Substitutions in a nanobody against a DUF5678 domain-containing protein

The target was the DUF5678 domain-containing protein from Candidatus Lokiarchaeota archaeon.

Target sequence (possibly a single domain): MDILNELGVDENRLTEIVKIHDESIRWMYENKKEIQELYAGKFIAIYNNEVIANHVNKTILFNKLKEKYSPQEVEEIFIDFINPKGYILIL

Starting nanobody (VHH), numbered sequentially along the chain: QVQLQESGGGLVQAGGSLRLSCAASGSTFSFSYMGWYRQAPGKQREFVAISLSTLTAYAGSVKGRFTISRDNAKNTVYLQMNSLEPEDTAVYYCNVYIDSQYYWGQGTQVTVSA

The predicted pose of the binder on its target:
Amino acid sequence: MDILNELGVDENRLTEIVKIHDESIRWMYENKKEIQELYAGKFIAIYNNEVIANHVNKTILFNKLKEKYSPQEVEEIFIDFINPKGYILIL
Amino acid sequence: QVQLQESGGGLVQAGGSLRLSCAASGSTFSFSYMGWYRQAPGKQREFVAISLSTLTAYAGSVKGRFTISRDNAKNTVYLQMNSLEPEDTAVYYCNVYIDSQYYWGQGTQVTVSA
């Protein structure tokens, strides 16, 4: 018996979500320069190799996603913060 | 090669708190998945907490007392453990999916005395 399945977490579904997020992360990395230029200092949401939303406040971003997408789609969306462009700690 | 370094375990009295850390090195990618599991002597490894960017789940026995979090800039996963009980005594392992592979930490011992 799969221990995650016993807790109500579908292991197959979780594996699928993890792989979808991994694809979004790799797409983000491949496009890091453009994403940095456009979204520095903001949270972004990535789905299907596209930035589908952004906001400076993560909670507002998440609430907007829940209004537009189904719960299953929201699980598949990857959210990350983009560090400000040109930020350098000089010590 | 990605390497995980767990820390923060130790001996604590019941009612106390600990914060476990699991730092990944050798990759610049964000985590797709992170989780904490534990194994008490003579028992099977059990789920404690998992986190994706929009989904967090906890084992019923730790819900409300433990909090998983992440710092993607540092590739580090945390487990904040509050209101610890002797039944929480176990070796705690982190589990992450990063750079298209799953990794397990070596484990850190948490001992909660009455």

The structures and binding effects described here, however plausible, were computed and not measured.

1. Seemingly, the Ser53Trp variant's predicted affinity for the target was lower than that of the starting design, which stayed the running best. In the binder's CDR2, Ser53 had hydrogen-bonded to the backbone of target Ile77 and Ile79 and rested against target Phe78. The variant could not be placed reliably. Tryptophan lacks the hydroxyl and was probably too bulky to sit so close to the target strand.

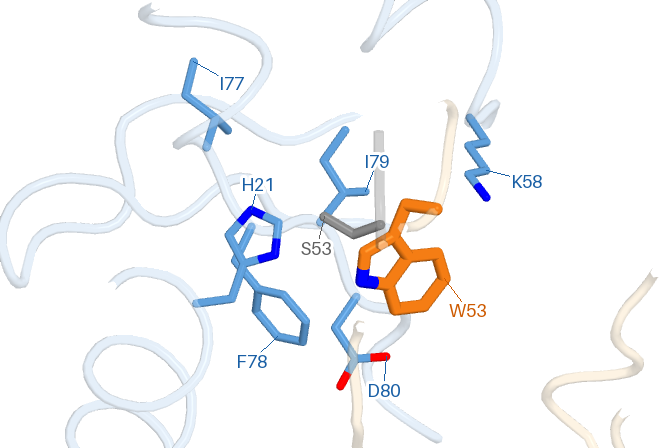
Ser53Trp is shown with the old side chain in gray, the new one in orange, and target residues including Ile77, Phe78 and Ile79 in blue. Throughout, dashed lines are the polar contacts of just the one model drawn; the text goes by what most predictions agree on, which may be fewer bonds.

2. When we introduced Tyr102Arg, what we saw was much looser predicted binding. Tyr102, in the binder's CDR3, had only grazed target Val18, and the arginine variant gave no dependable binding geometry. So slight a contact did not explain so large a loss, although the aromatic ring may have helped to support the loop.

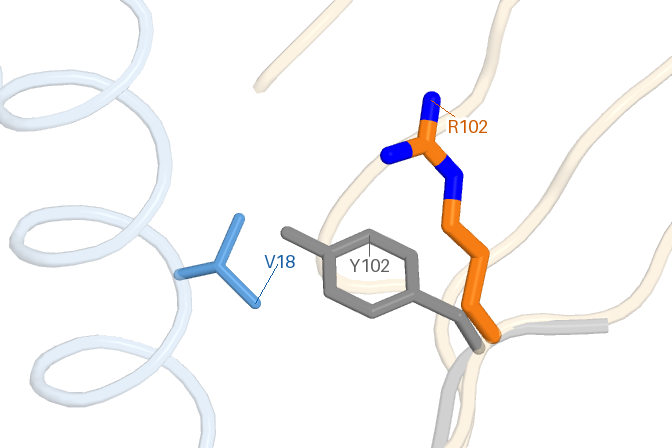
Tyr102Arg is shown beside target Val18.

3. When Leu52Phe was introduced into the running best, modelled binding declined sharply. Leu52 in the binder's CDR2 had lain against target Leu14, Ile17 and His21, along one face of a helix. With phenylalanine, the arrangement of the complex became uncertain. Both side chains are hydrophobic, so the difficulty was probably the size and flat shape of the ring.

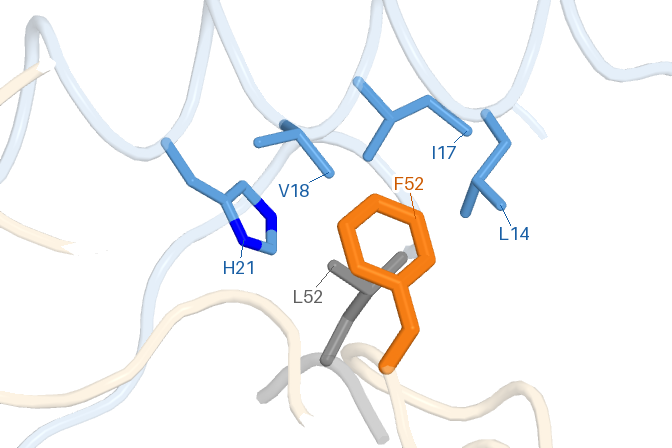
Leu52Phe is shown with target Leu14, Ile17, Val18 and His21.

4. In silico, Ser32Glu greatly lowered affinity for the target. The small Ser32 of the binder's CDR1 had sat against target His21 and Asp22, and no trustworthy pose emerged once it was replaced. Glutamate may have crowded the helix while also bringing a negative charge close to that aspartate.

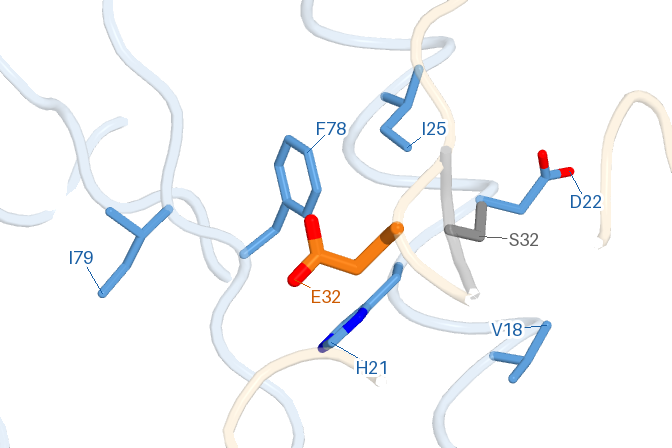
Ser32Glu is laid onto the earlier design's pose, with target residues including His21, Asp22, Ile25 and Phe78.

5. The CDR1 substitution Ser30Tyr in the binder weakened predicted binding to the target. Ser30 had touched target Ile25 and hydrogen-bonded to target Asp80. The tyrosine's contacts could not be established. Although it retains a hydroxyl, it carries that group much farther from the backbone, probably too far to make the same bond.

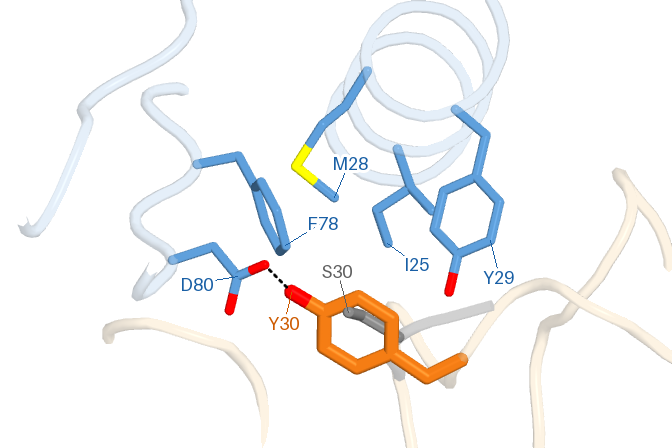
Ser30Tyr is shown with target residues including Ile25, Tyr29 and Asp80.

6. Given Asp99Ser, the binder was predicted to bind the target worse. Asp99 in its CDR3 had formed a salt bridge with target Arg26. The variant's position on the target was unresolved, but a neutral serine cannot supply that charge pairing, which was the simplest explanation for the decline.

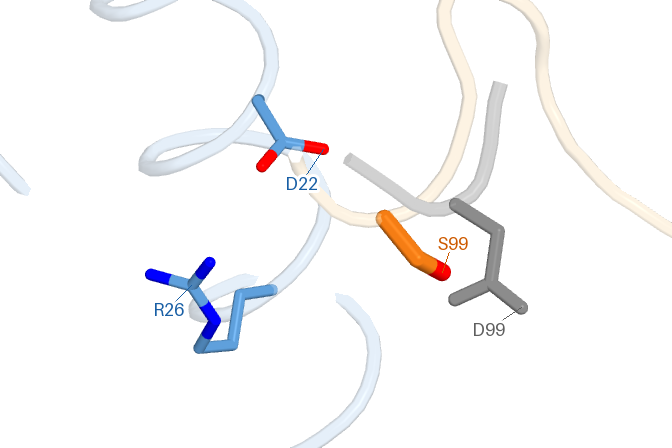
Asp99Ser is shown with target Asp22 and Arg26.

7. The Ser32Arg variant's computed affinity appeared far lower than that of the running best. Serine's fit against target His21 and Asp22 gave way to a complex that could not be modelled with confidence. A positive charge might have suited the aspartate, yet arginine fared as poorly as glutamate, suggesting that size mattered more than charge here.

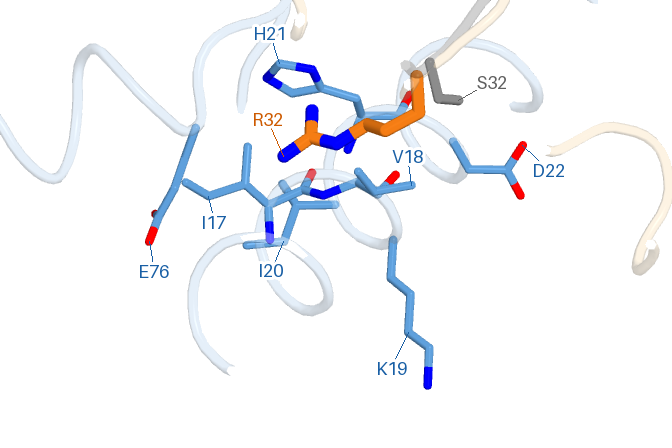
Ser32Arg is laid onto the earlier design's pose, with target residues including Val18, His21, Asp22 and Glu76.

8. With Ser32Thr introduced, we saw much looser binding in the prediction. Threonine keeps serine's hydroxyl and adds only a methyl group, but even this left the binder without a reliable placement. The space beside target His21 and Asp22 seemed too tight for a side chain that branches next to the backbone.

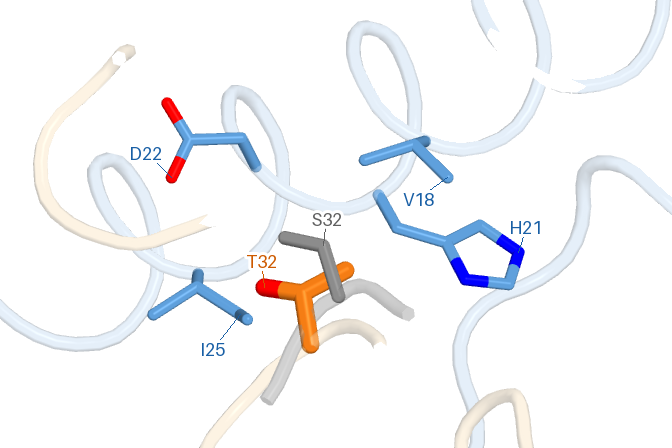
Ser32Thr is shown with target Val18, His21, Asp22 and Ile25.

9. When Thr54Val went into the running best, predicted binding declined. Thr54 in the binder's CDR2 had nestled against target Phe62, Val74 and Ile79, with a hydrogen bond to the backbone of that valine. The variant's contacts were uncertain. Valine has nearly the shape of threonine but no hydroxyl, so the loss plausibly reflected the hydrogen bond that threonine made in this pose.

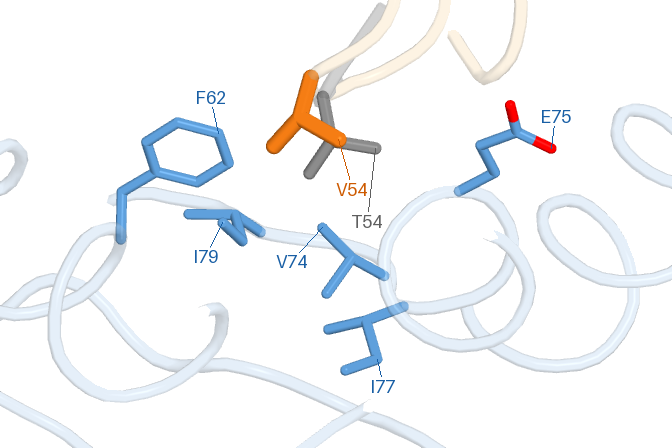
Thr54Val is shown with target residues including Phe62, Val74 and Ile79.

10. In silico, Asp99Pro lowered affinity steeply. It removed the binder's acidic partner for target Arg26 and left no well-defined complex. The loss was larger than with serine, perhaps because proline also restricts the CDR3 backbone and takes away its amide hydrogen. The starting design was still the running best.

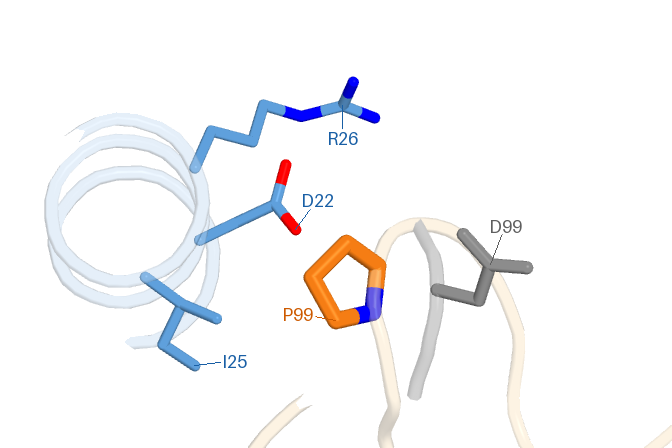
Asp99Pro is shown with target Asp22, Ile25 and Arg26.

11. The CDR3 substitution Ile98Arg in the binder strengthened predicted binding, and this variant became the running best. Ile98 had made no consistent target contact, whereas Arg98 formed a salt bridge with target Asp22. The binder also moved: its Ser32 gained a hydrogen bond to target His21 and contact with target Phe78, and its Tyr97 met target Lys19. In exchange, binder Ser30 left target Ile25, and hydrogen bonds were lost from binder Thr54 to the target Val74 backbone and from binder Asn72 to target Asp80. The new charge pair probably drove the gain, though the rearrangement may have contributed.

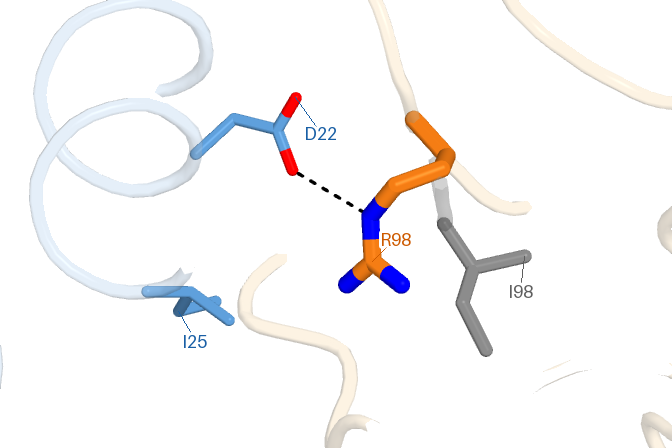
Ile98Arg is shown with target Asp22 and Ile25.

12. Given Ser32Ala, the binder was expected to bind the target better, and the substitution was carried forward with Arg98. Ser32 had hydrogen-bonded to target His21 and touched both it and target Phe78. In a shifted pose, Ala32 simply rested against the histidine. The hydroxyl thus seemed dispensable, and the losses with glutamate, arginine and threonine supported the idea that a very small side chain let CDR1 settle against the helix.

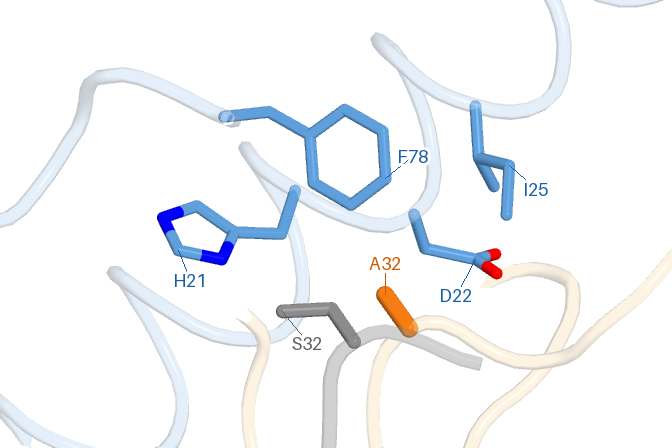
Ser32Ala is shown with target His21, Asp22, Ile25 and Phe78.

13. The Leu52Val variant's predicted affinity, compared with that of the running best, was far lower. Binder Leu52 now spanned target Val18 and His21, but the shorter valine reached only the former. The pose changed, and a new contact between binder Ala32 and target Asp22 did not compensate. With both a larger and a smaller hydrophobic residue faring poorly, this site appeared to need leucine's particular reach and shape.

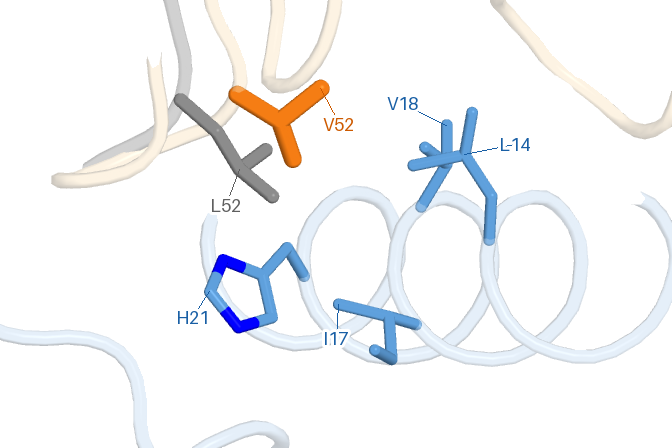
Leu52Val is shown with target Leu14, Ile17, Val18 and His21.

14. On introducing Ala57Glu, we saw much looser modelled binding. Ala57 in the binder's CDR2 had sat against target Ile3, while glutamate only brushed target Val9. As the binder repositioned, its Phe29 lost target Ile25 and Arg26, and its framework Phe47 lost target Ile3. Binder Ser30 gained a hydrogen bond to target Asp80, and binder Ala32 met target Val18 and Asp22. A charged side chain probably suited this mostly hydrophobic patch poorly, and nearby target Glu6 may have repelled it.

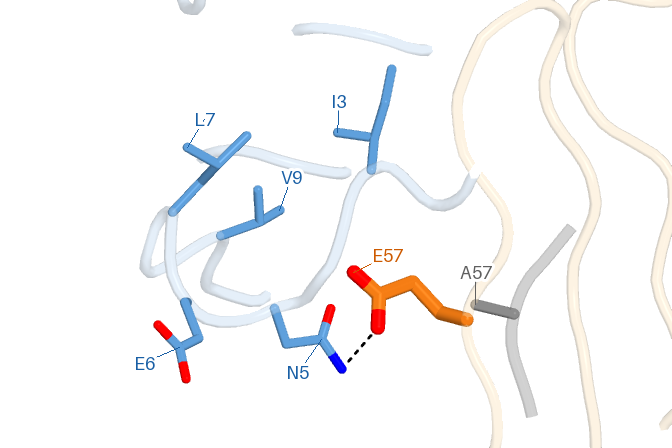
Ala57Glu is shown with target residues including Ile3, Glu6, Leu7 and Val9.

15. When Arg98Met was introduced into the running best, computed binding fell markedly. The salt bridge to target Asp22 dwindled to a glancing contact. In the altered pose, binder Tyr102 lost a hydrogen bond to target Thr15, although binder Asp99 escaped the like charge of target Asp22. Binder Ala32 and the backbone of binder Ser100 engaged that target aspartate, and binder Leu52 reached target Leu14. Since methionine is long and flexible but neutral, the result pointed to arginine's charge as the useful feature.

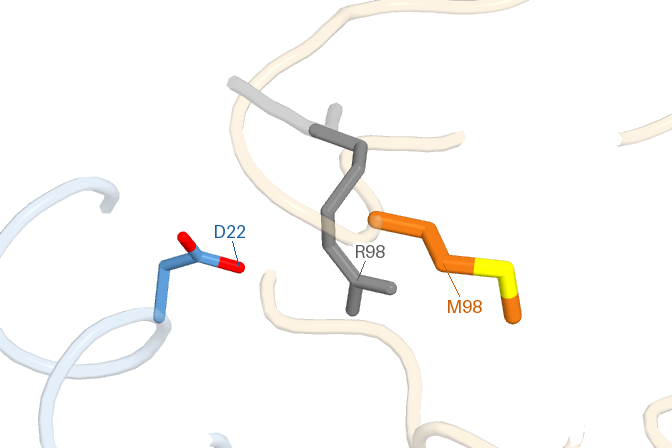
Arg98Met is shown beside target Asp22, with the old binder laid onto the new pose.

16. In silico, Tyr102Asn greatly reduced affinity for the target. In the running best, binder Tyr102 both leaned on target Thr15 and hydrogen-bonded to it. No reliable pose was found with asparagine. Its amide can form hydrogen bonds, but it probably lacked the reach and surface of the aromatic ring.

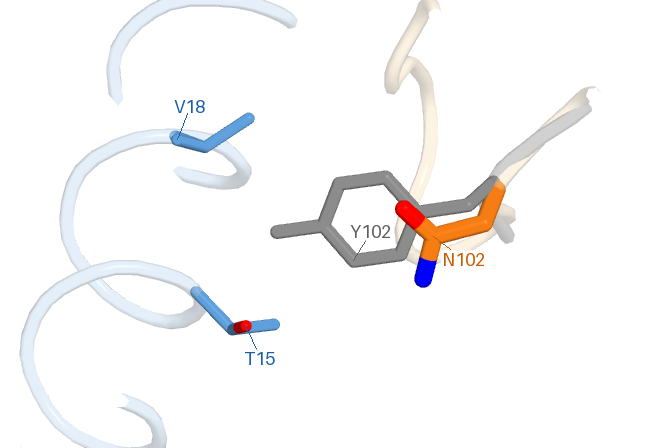
Tyr102Asn is laid onto the earlier design's pose, with target Thr15 and Val18.

17. The CDR3 substitution Tyr102Leu in the binder severely weakened predicted binding. Leucine kept neither the hydrogen bond nor the packing with target Thr15, and it found no other lasting partner. The binder shifted, separating its Phe29 from target Ile25 and its Leu52 from target His21. Charged, polar and aliphatic replacements had all fared poorly, suggesting a need for tyrosine's ring, its hydroxyl or both.

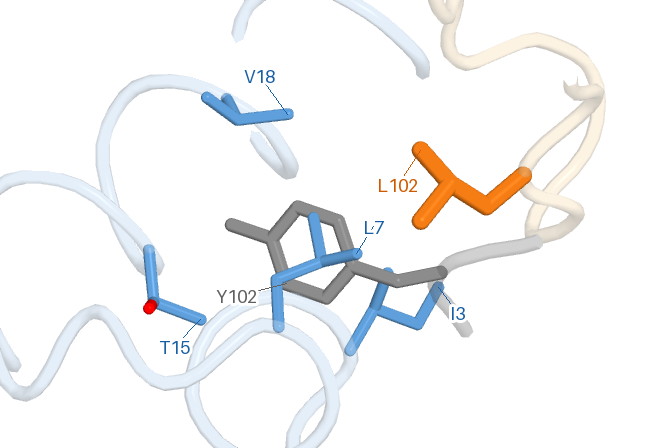
Tyr102Leu is shown with target Ile3, Leu7, Thr15 and Val18.

18. Given Phe29Glu, the binder was predicted to bind about as well as before, and the substitution was not kept. Phe29 in its CDR1 had covered target Ile25, Arg26 and Tyr29. Glutamate lost the isoleucine, stayed against the others and added a salt bridge to target Arg26. Binder Ser30 also gained packing and hydrogen bonds with target Tyr29. The new interactions apparently balanced the lost hydrophobic surface.

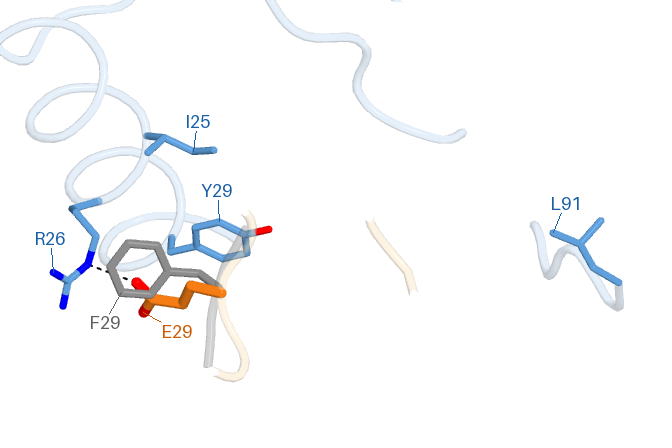
Phe29Glu is shown with target residues including Ile25, Arg26 and Tyr29.

19. Seemingly, the Thr54Val variant's predicted affinity was higher than that of the running best, and the substitution was kept. Binder Thr54 had touched only target Ile79, whereas Val54 lay against both target Ile79 and Lys58. In the starting design, where the same substitution had hurt, threonine had hydrogen-bonded to the target Val74 backbone. That bond had disappeared with Ile98Arg, so replacing the hydroxyl with a methyl group now probably cost little and added nonpolar contact.

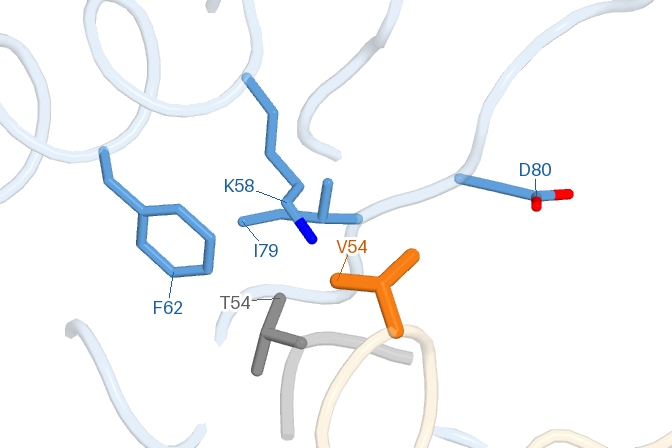
Thr54Val is shown with target Lys58, Phe62, Ile79 and Asp80, with the old binder laid onto the new pose.

The best design overall combined Ser32Ala, Thr54Val and Ile98Arg. It was predicted to bind far better than the starting nanobody, and its interface was modelled with confidence.

Final sequence: QVQLQESGGGLVQAGGSLRLSCAASGSTFSFAYMGWYRQAPGKQREFVAISLSVLTAYAGSVKGRFTISRDNAKNTVYLQMNSLEPEDTAVYYCNVYRDSQYYWGQGTQVTVSA

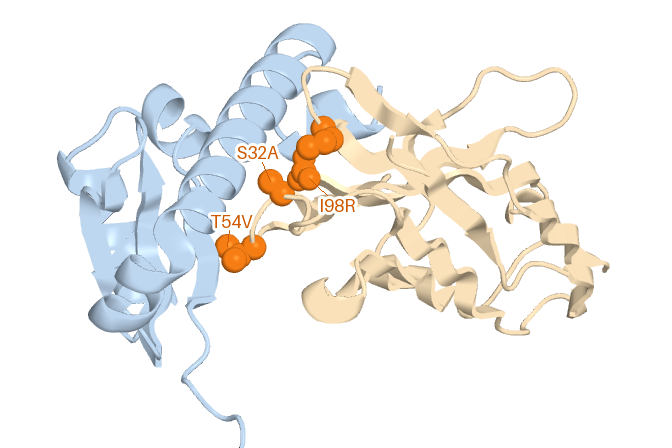
The whole final complex is shown with the target in pale blue, the binder in pale orange and the side chains that differ from the start as orange spheres.

Overall, the predictions favored a binder whose CDR3 matched the charges on the target helix, with Arg98 paired to target Asp22 and Asp99 to target Arg26. Neutral replacements were disfavored at both positions, even though each residue also lay near a like charge. Along the same helix, the predictions favored a close fit: a tiny alanine at binder position 32 against target His21 and the adjacent Phe78, leucine at 52 across target Val18 and His21, and tyrosine at 102 against target Thr15. Binder Tyr33 and Tyr97 also covered target Val18 but were never varied.

At the target strand, the preferred binder residues were serine at 53, bonded to the backbone of target Ile79, and valine at 54, once threonine there had lost its hydrogen bond. Binder position 29 was more tolerant, accepting either phenylalanine or glutamate. The binder changes to avoid, by these predictions, were anything larger than serine at 32, bulky aromatics at 30, 52 or 53, a shorter side chain at 52, glutamate at 57, proline at 99 and replacement of Tyr102. They also suggested that a rejected substitution can merit another look after the pose has moved.